Student: What surface of the target does the binder cover?

Tutor: The target is a polyhydroxyalkanoic acid system protein from Betaproteobacteria. The binder, a nanobody, covers parts of two helices, a bit of strand and the adjoining loops, where hydrophobic and charged side chains mix. All structures and binding effects here come from a prediction model, not from laboratory tests.

Student: The target sequence is: MSEIRVCREHGVTLKRARKGAERIAEELGEEFGLDHEWDGNTLRFQRMGVTGHIEVGKKEVEIYVKLGFLLIALRPRIEHEINKFFDENFGPAG

The starting nanobody, our first incumbent, is: QVQLVESGGGLVQAGGSLRLSCAASGSDLSNYDTGWYRQAPGKQRELVAAILYHGVIYYADSVKGRFTLSRDNAKNTVYLQMNSLKPEDTAVYYCNVDAGNNYWGQGTQVTVSS

Predicted structure:
């Protein structure tokens, strides 16, 4: 289980969803040492031990993260933080 | 190619302390995540503590407050200070670096007697 995938309906404009996604990427970056860059409506991040992206659509925001071996051991904490950041930026899952 | 050498294990009475060292060569530890794992007989290897390359440290709940992880970049070494040791801390302790491939040391035995 080296992968984390979370998808949420966002109920906002694409522009607002992009702002929320960028805030999530910044929060993940502070916690896990990640830089990010936009590629269209996709935020990409990669460093040794982590690769992933946030895809911002008109209705949904989806994050995909693949973890290296060491971070797999922290998967429950990482997944918890991802869900927390999504809740903070897009509201709790319904 | 990363090489890791653990040291500092041994036999200690409950309540005692040990300091484990993991000296690395072939790569700077400051560029990668480093972790201490342990494996007790008949159990799966478990993460004890990790330091991410940028300095954030995580501990397993079972060792929080008793173990302290630190890194000395000048010596390219990670330490695990283990205080208030319990018999359930008895295990082989392994250093790990995630540098694309997983690199492991040979392990060092920690035995805590009652």

Numbering runs sequentially along each chain, not by an antibody scheme. Each mutant alters the incumbent, the best nanobody so far. What comes of Tyr58 to Arg, Asp98 to Pro and Asn102 to Tyr?

Tutor: They are predicted to impair binding severely, and no reliable pose emerges. In CDR2, Tyr58 hydrogen-bonds to the target's Glu31 and rests against its Leu74 and Arg77. In CDR3, Asp98 bonds to the backbone of the target's Phe69, which Asn102 also touches. Arginine might repel Arg77, and proline cannot make aspartate's bond, but the causes cannot be separated.

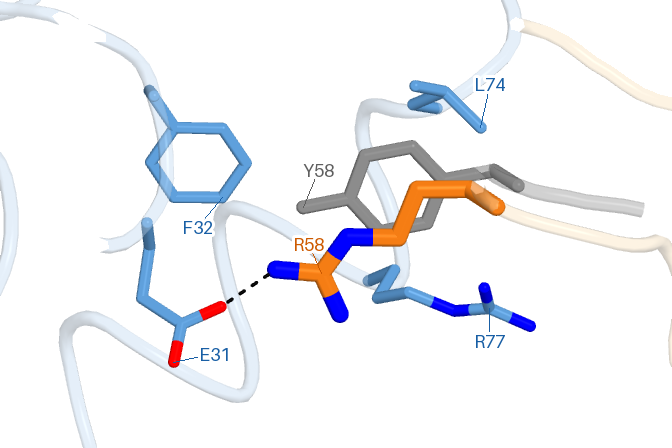
Tyr58 to Arg near the target's Glu31, Leu74 and Arg77, with the old side chain gray, the new one orange and target residues blue. Only one of the repeated predictions is pictured each time, with dashes for its possible hydrogen bonds; the description keeps to bonds found in a majority of the models.

Student: What about Tyr32 to Trp, Asp33 to Tyr and Tyr59 to Asp?

Tutor: This mutant is far inferior by the score, with no dependable placement. In CDR1, Tyr32 leans on the target's Met48, while Asp33 forms a salt bridge with its Arg47 and touches Leu70. Tyrosine cannot supply that charge, which may matter. Tyr59, in CDR2, only grazes the target's Arg77.

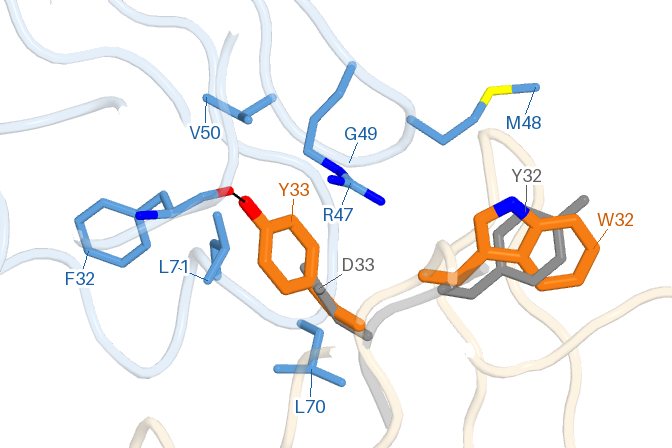
Asp33 to Tyr and Tyr32 to Trp near the target's Arg47, Met48 and Leu70.

Student: And Asn31 to Asp, Asp98 to Tyr and Asn102 to Asp?

Tutor: The set is predicted to be harmful. CDR1 position 31 has no lasting target contact either way, and position 102 still touches the target's Phe69. Tyr98 lies against the target's Met48 and Phe69 but gives up the backbone hydrogen bond, so packing may be a poor replacement there.

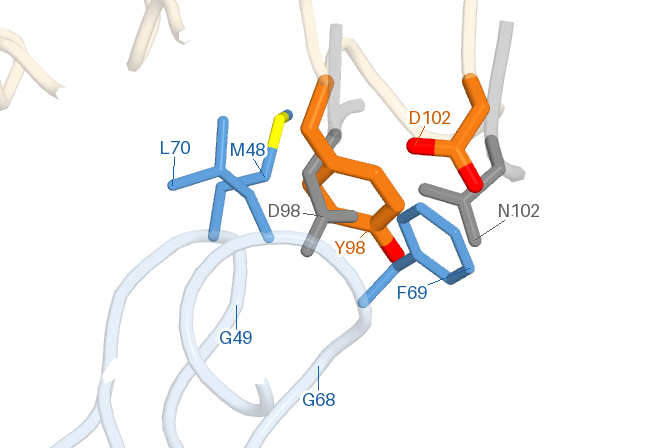
Asp98 to Tyr and Asn102 to Asp beside the target's Met48 and Phe69.

Student: How do Val56 to Lys and Asn96 to Met fare?

Tutor: They are predicted to improve binding, and this mutant becomes the incumbent. In CDR2, Val56 hardly reaches the target's Glu30 and Glu31, whereas the long, positive lysine forms a salt bridge with Glu31. In CDR3, Asn96 only brushes the target's Phe69 and Leu70, while the flexible, nonpolar methionine settles against both. The binder's Leu52 also gains contact with the target's Leu71, and Tyr58 bonds to the Glu31 backbone. Either substitution could account for the gain.

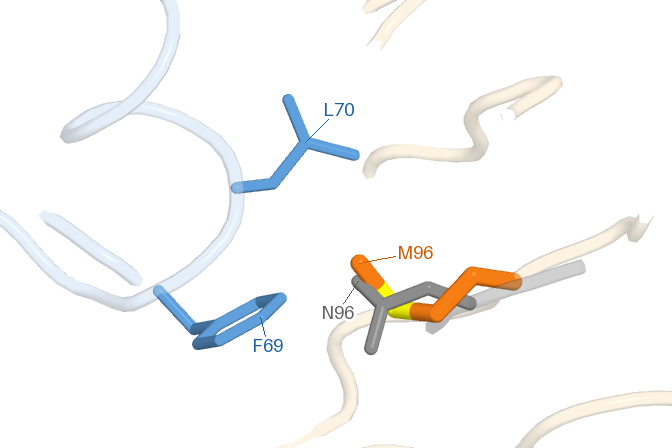
Asn96 to Met beside the target's Phe69 and Leu70.

Student: With Lys56 and Met96 in place, what of Leu52 to Pro, Gly100 to Gln and Asn102 to Asp?

Tutor: Predicted binding suffers badly, and the pose is uncertain. Leu52, in CDR2, sits against the target's Phe32 and Leu71, and proline might both shorten that reach and distort the loop. In CDR3, Gly100 only skims the target's Met48, and Asn102 touches its Phe69.

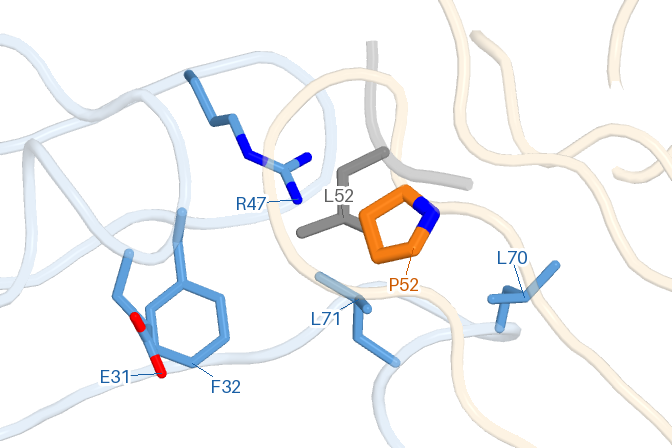
Leu52 to Pro near the target's Phe32 and Leu71.

Student: Suppose we take Asp33 to Glu, Tyr53 to Phe and Tyr58 to Leu?

Tutor: That is far inferior by the score, without a trustworthy pose. Glutamate keeps the charge that pairs with the target's Arg47, but is longer. Tyr53, in CDR2, bonds to the target's Gly33 backbone and lies against Arg47. Leucine at 58 lacks the ring that meets the target's Phe32, Leu74 and Arg77. Even mild-looking substitutions may add up.

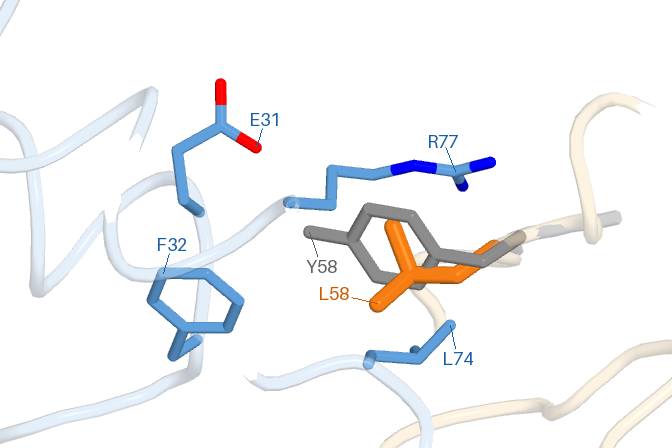
Tyr58 to Leu among the target's Glu31, Phe32, Leu74 and Arg77.

Student: What happens with Tyr32 to Val and Tyr58 to Ser?

Tutor: The pair is predicted to impair binding. Val32 loses hold of the target's Met48. Ser58 still touches the target's Leu74 and hydrogen-bonds to Arg77, but drops the bonds to Glu31 and the contact with Phe32. Both smaller side chains probably leave too much surface uncovered.

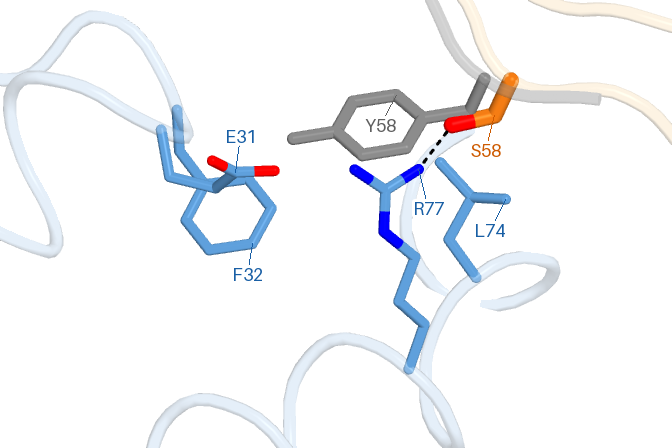
Tyr58 to Ser near the target's Glu31, Leu74 and Arg77.

Student: How about Tyr53 to Gln, Lys56 to Arg and Tyr58 to Phe?

Tutor: This mutant is superior by the score and takes over as incumbent. Gln53 preserves the bond to the target's Gly33 backbone and the contact with Arg47. Arg56 bridges to the target's Glu81 as well as Glu31, plausibly because its broad charged tip can serve two acids. Phe58 keeps only the target's Leu74, so tyrosine's bonds to Glu31 seem dispensable here.

Student: Does anything else move?

Tutor: The binder's Ala50 now meets the target's Leu70, while the Tyr59 backbone and framework Asp61 engage the target's Arg77 by a hydrogen bond and a salt bridge. Leu52 loses the target's Leu71, and His54 its bond to Gly33. The credit belongs to the three substitutions as a set.

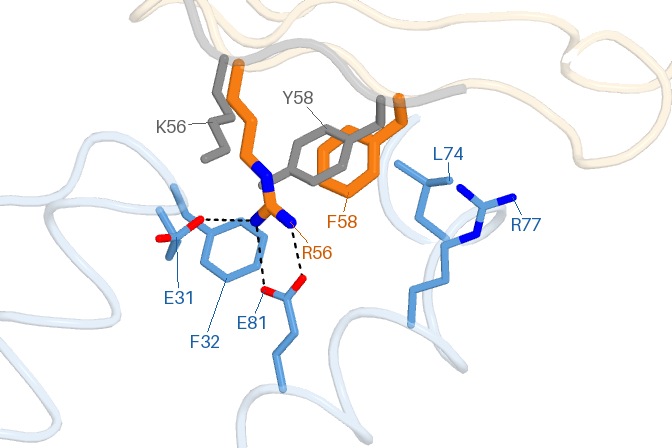
Tyr58 to Phe and Lys56 to Arg near the target's Glu31, Leu74 and Glu81.

Student: Carrying those three forward, what do Leu52 to Gly, Arg56 to Met and Asp98 to Tyr do?

Tutor: They are predicted to be very harmful, and no convincing complex forms. Glycine has no side chain to cover the target's Phe32, methionine no charge for its Glu31 and Glu81, and Asp98's bond to the Phe69 backbone is also at stake.

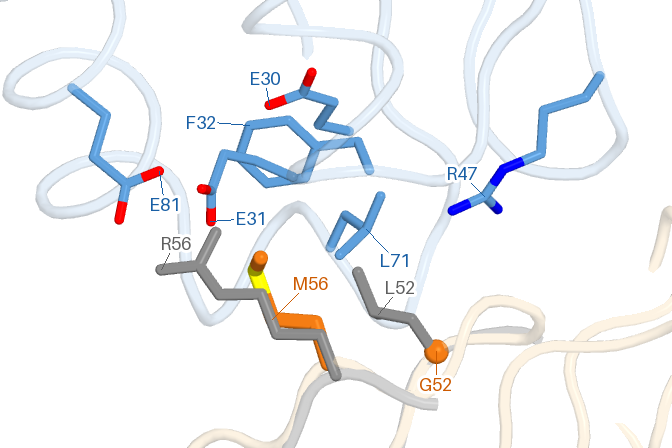
Arg56 to Met and Leu52 to Gly, laid onto the incumbent's pose, near the target's Glu31, Phe32 and Glu81.

Student: And Thr34 to Ile, Arg56 to Val and Met96 to Asn?

Tutor: By the score, this falls far below the incumbent. CDR1 position 34 scarcely touches the target's Leu70 either way. The other two restore starting residues: Val56 makes neither salt bridge, and Asn96 keeps the target's Phe69 but loses Leu70, as does Ala50. This supports the value of Arg56 and Met96 without separating them.

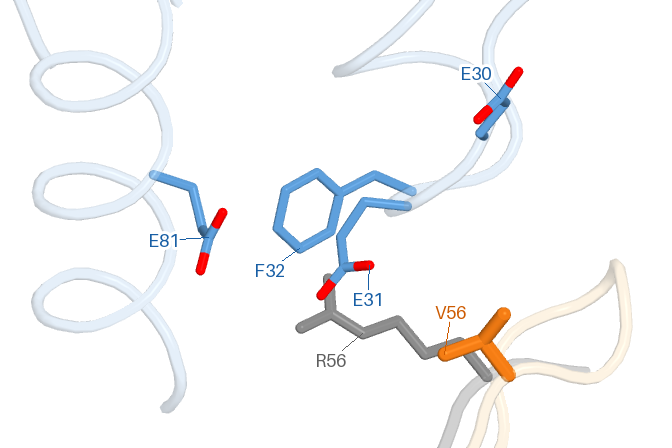
Arg56 to Val near the target's Glu30, Glu31 and Glu81.

Student: What is the verdict on Tyr32 to Thr and Tyr59 to Phe?

Tutor: They are predicted to be harmful. Phe59 retains the bond to the target's Arg77, which uses the binder's backbone. Thr32, like valine earlier, loses the target's Met48, and Asp98's hydrogen bond disappears too. That makes position 32 the likelier cause.

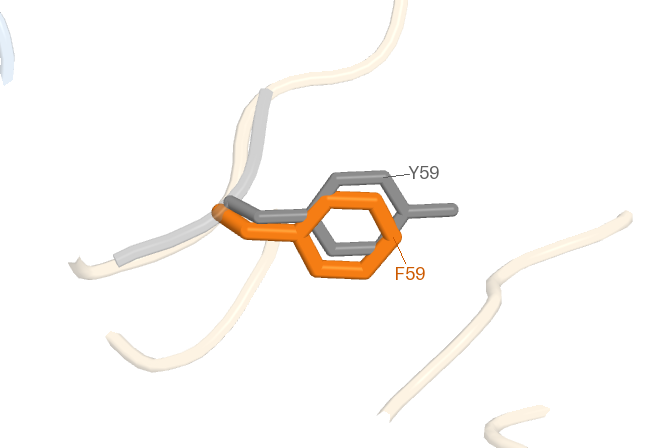
Tyr59 to Phe, with no target residue close enough to be drawn.

Student: What follows from Gly35 to Tyr and Met96 to Glu?

Tutor: A large predicted loss of binding, with no settled pose. Gly35, in CDR1, is just within reach of the target's Leu70, so a ring may not fit. Glutamate at 96 would put a charge against the target's nonpolar Phe69 and Leu70, probably a costly place to shed water.

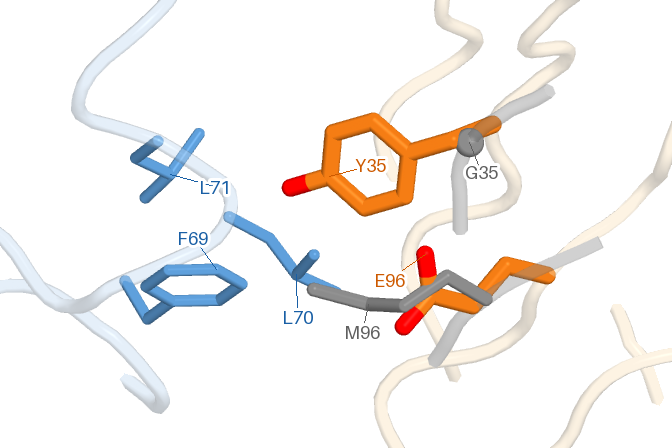
Met96 to Glu and Gly35 to Tyr near the target's Phe69 and Leu70.

Student: How do Gln53 to Phe and Asn102 to Trp compare?

Tutor: They are far inferior by the score. Phe53 lies against the target's Gly33 and Arg47 but cannot make the backbone hydrogen bond that tyrosine and glutamine both offer. Trp102 still touches the target's Phe69, while Ala50's contact and Asp98's bond vanish. The missing bonds may contribute, though the contacts do not clearly explain so large a drop.

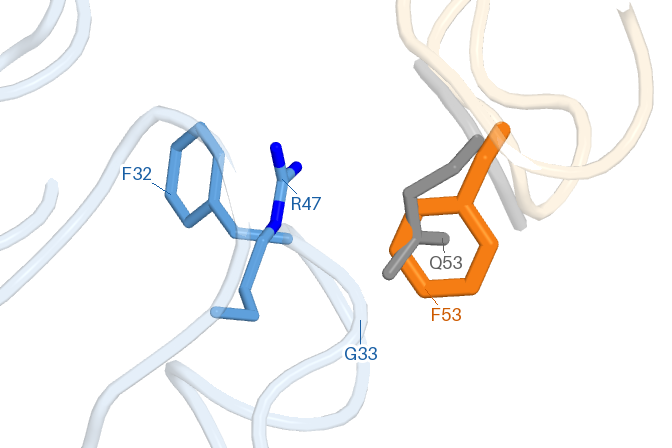
Gln53 to Phe beside the target's Gly33 and Arg47.

Student: And Asp33 to Asn, Gly35 to Asp and Asn102 to Arg?

Tutor: These are predicted to impair binding greatly, leaving the placement unresolved. Asparagine removes the charge facing the target's Arg47, and the other two bring charges toward its hydrophobic Leu70 and Phe69. Any of these could be responsible.

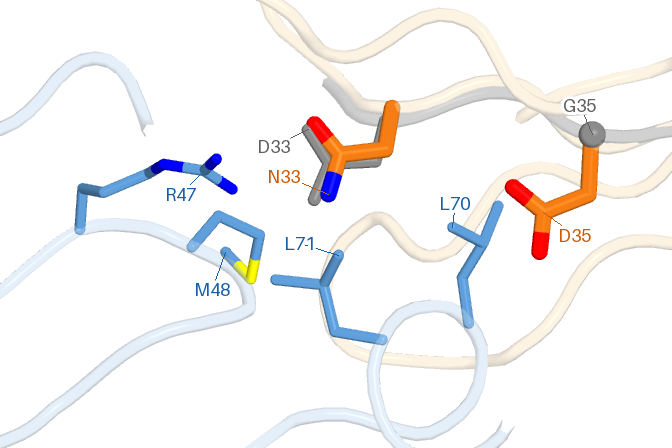
Asp33 to Asn and Gly35 to Asp, laid onto the incumbent's pose, near the target's Arg47 and Leu70.

Student: What about Gly35 to Leu, Leu52 to Tyr and Arg56 to Met?

Tutor: The mutant scores far below the incumbent and has no credible pose. Larger side chains at 35 and 52 may crowd the target's Leu70 and Phe32, while methionine forfeits the salt bridges to its Glu31 and Glu81.

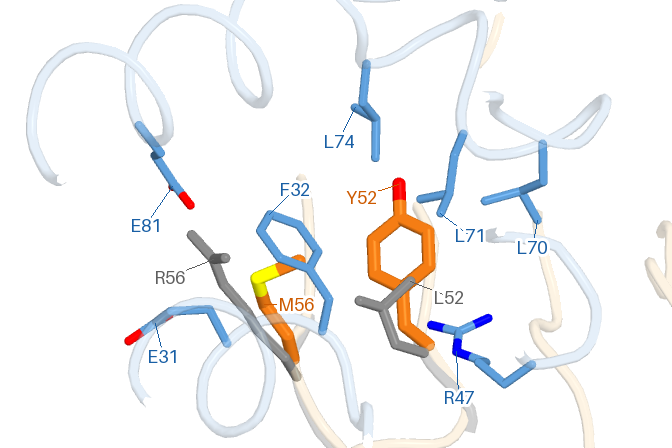
Leu52 to Tyr and Arg56 to Met, laid onto the incumbent's pose, near the target's Glu31, Phe32 and Glu81.

Student: How does His54 to Asn do together with Arg56 to Met?

Tutor: The pair is predicted to be harmful. His54, in CDR2, bonds to the backbone of the target's Glu30 and Glu31 and rests on Phe32 and Gly33. Asparagine keeps only the Glu30 bond and Gly33 contact. Met56 touches Glu31 but makes no salt bridge, and the binder's Lys64 comes near the like-charged target Arg77. Weaker polar pairing is a plausible cause.

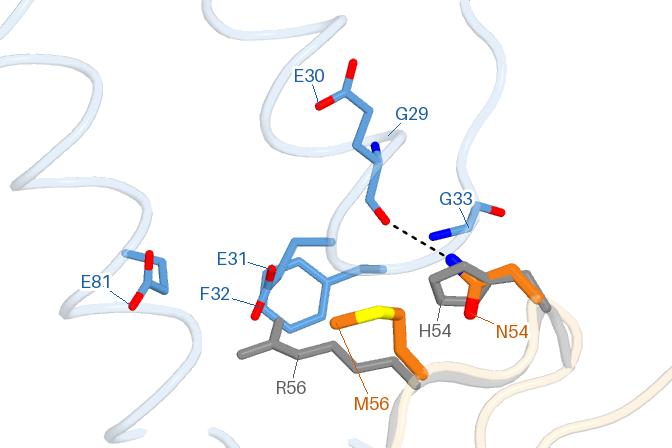
His54 to Asn and Arg56 to Met near the target's Glu30, Glu31, Phe32 and Glu81.

Student: And Tyr59 to Trp with Asp98 to Tyr?

Tutor: This mutant is inferior by the score. Trp59 keeps the backbone bond to the target's Arg77. Tyr98 spreads over the target's Met48, Gly49, Gly68 and Phe69, again at the expense of the hydrogen bond, while Arg56 loses Glu81 and Ala50 loses Leu70. Broader packing apparently does not compensate.

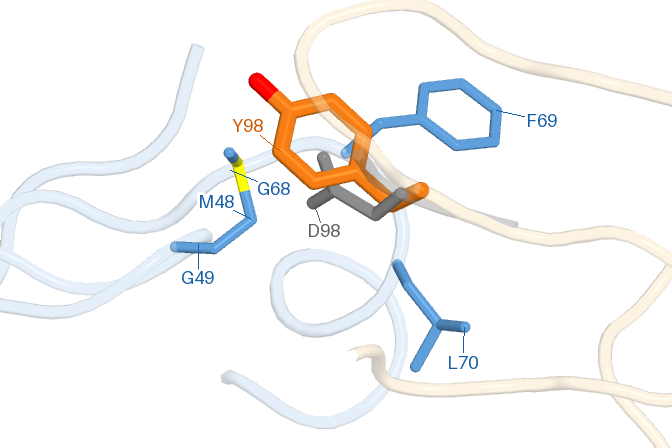
Asp98 to Tyr near the target's Met48, Gly49, Gly68 and Phe69.

Student: Which design is best overall?

Tutor: The incumbent carrying Tyr53 to Gln, Val56 to Arg, Tyr58 to Phe and Asn96 to Met. It is far superior to the start by the score, and its interface is predicted with confidence. Its sequence is: QVQLVESGGGLVQAGGSLRLSCAASGSDLSNYDTGWYRQAPGKQRELVAAILQHGRIFYADSVKGRFTLSRDNAKNTVYLQMNSLKPEDTAVYYCMVDAGNNYWGQGTQVTVSS

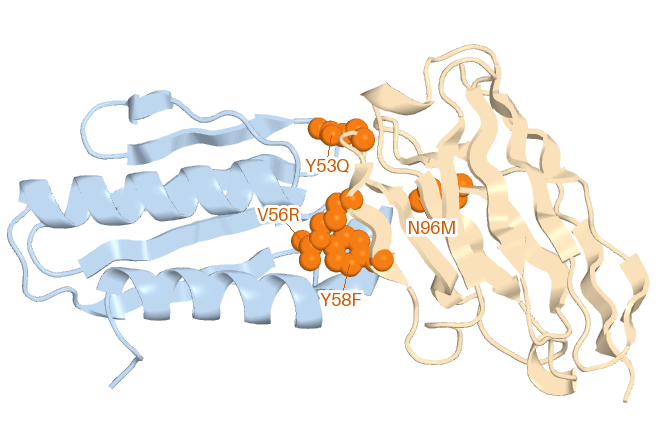
The whole final complex, with the target pale blue, the binder pale orange and side chains that differ from the start as orange spheres.

Student: So what does this target want from a binder?

Tutor: The predictions favor nonpolar cover for its hydrophobic patch: Met96 and framework Tyr37 and Trp104 on the target's Phe69, Met96 and Ala50 on Leu70, Phe58 and framework Leu47 on Leu74, Leu52 on Phe32, and Tyr32 on Met48. Around that, they favor matched charges: Arg56 for the target's Glu31 and Glu81, Asp33 for Arg47, and Asp61 for Arg77. Polar side chains like Gln53, His54 and Asp98 suit the target's exposed backbone.

Every mutant combines substitutions, so single positions remain inferences. Still, the predictions argue against shrinking 32, enlarging Gly35, replacing Leu52, removing the charge at 33 or 56, putting a charge at 96, or trading the hydrogen bonds at 53 and 98 for aromatic packing.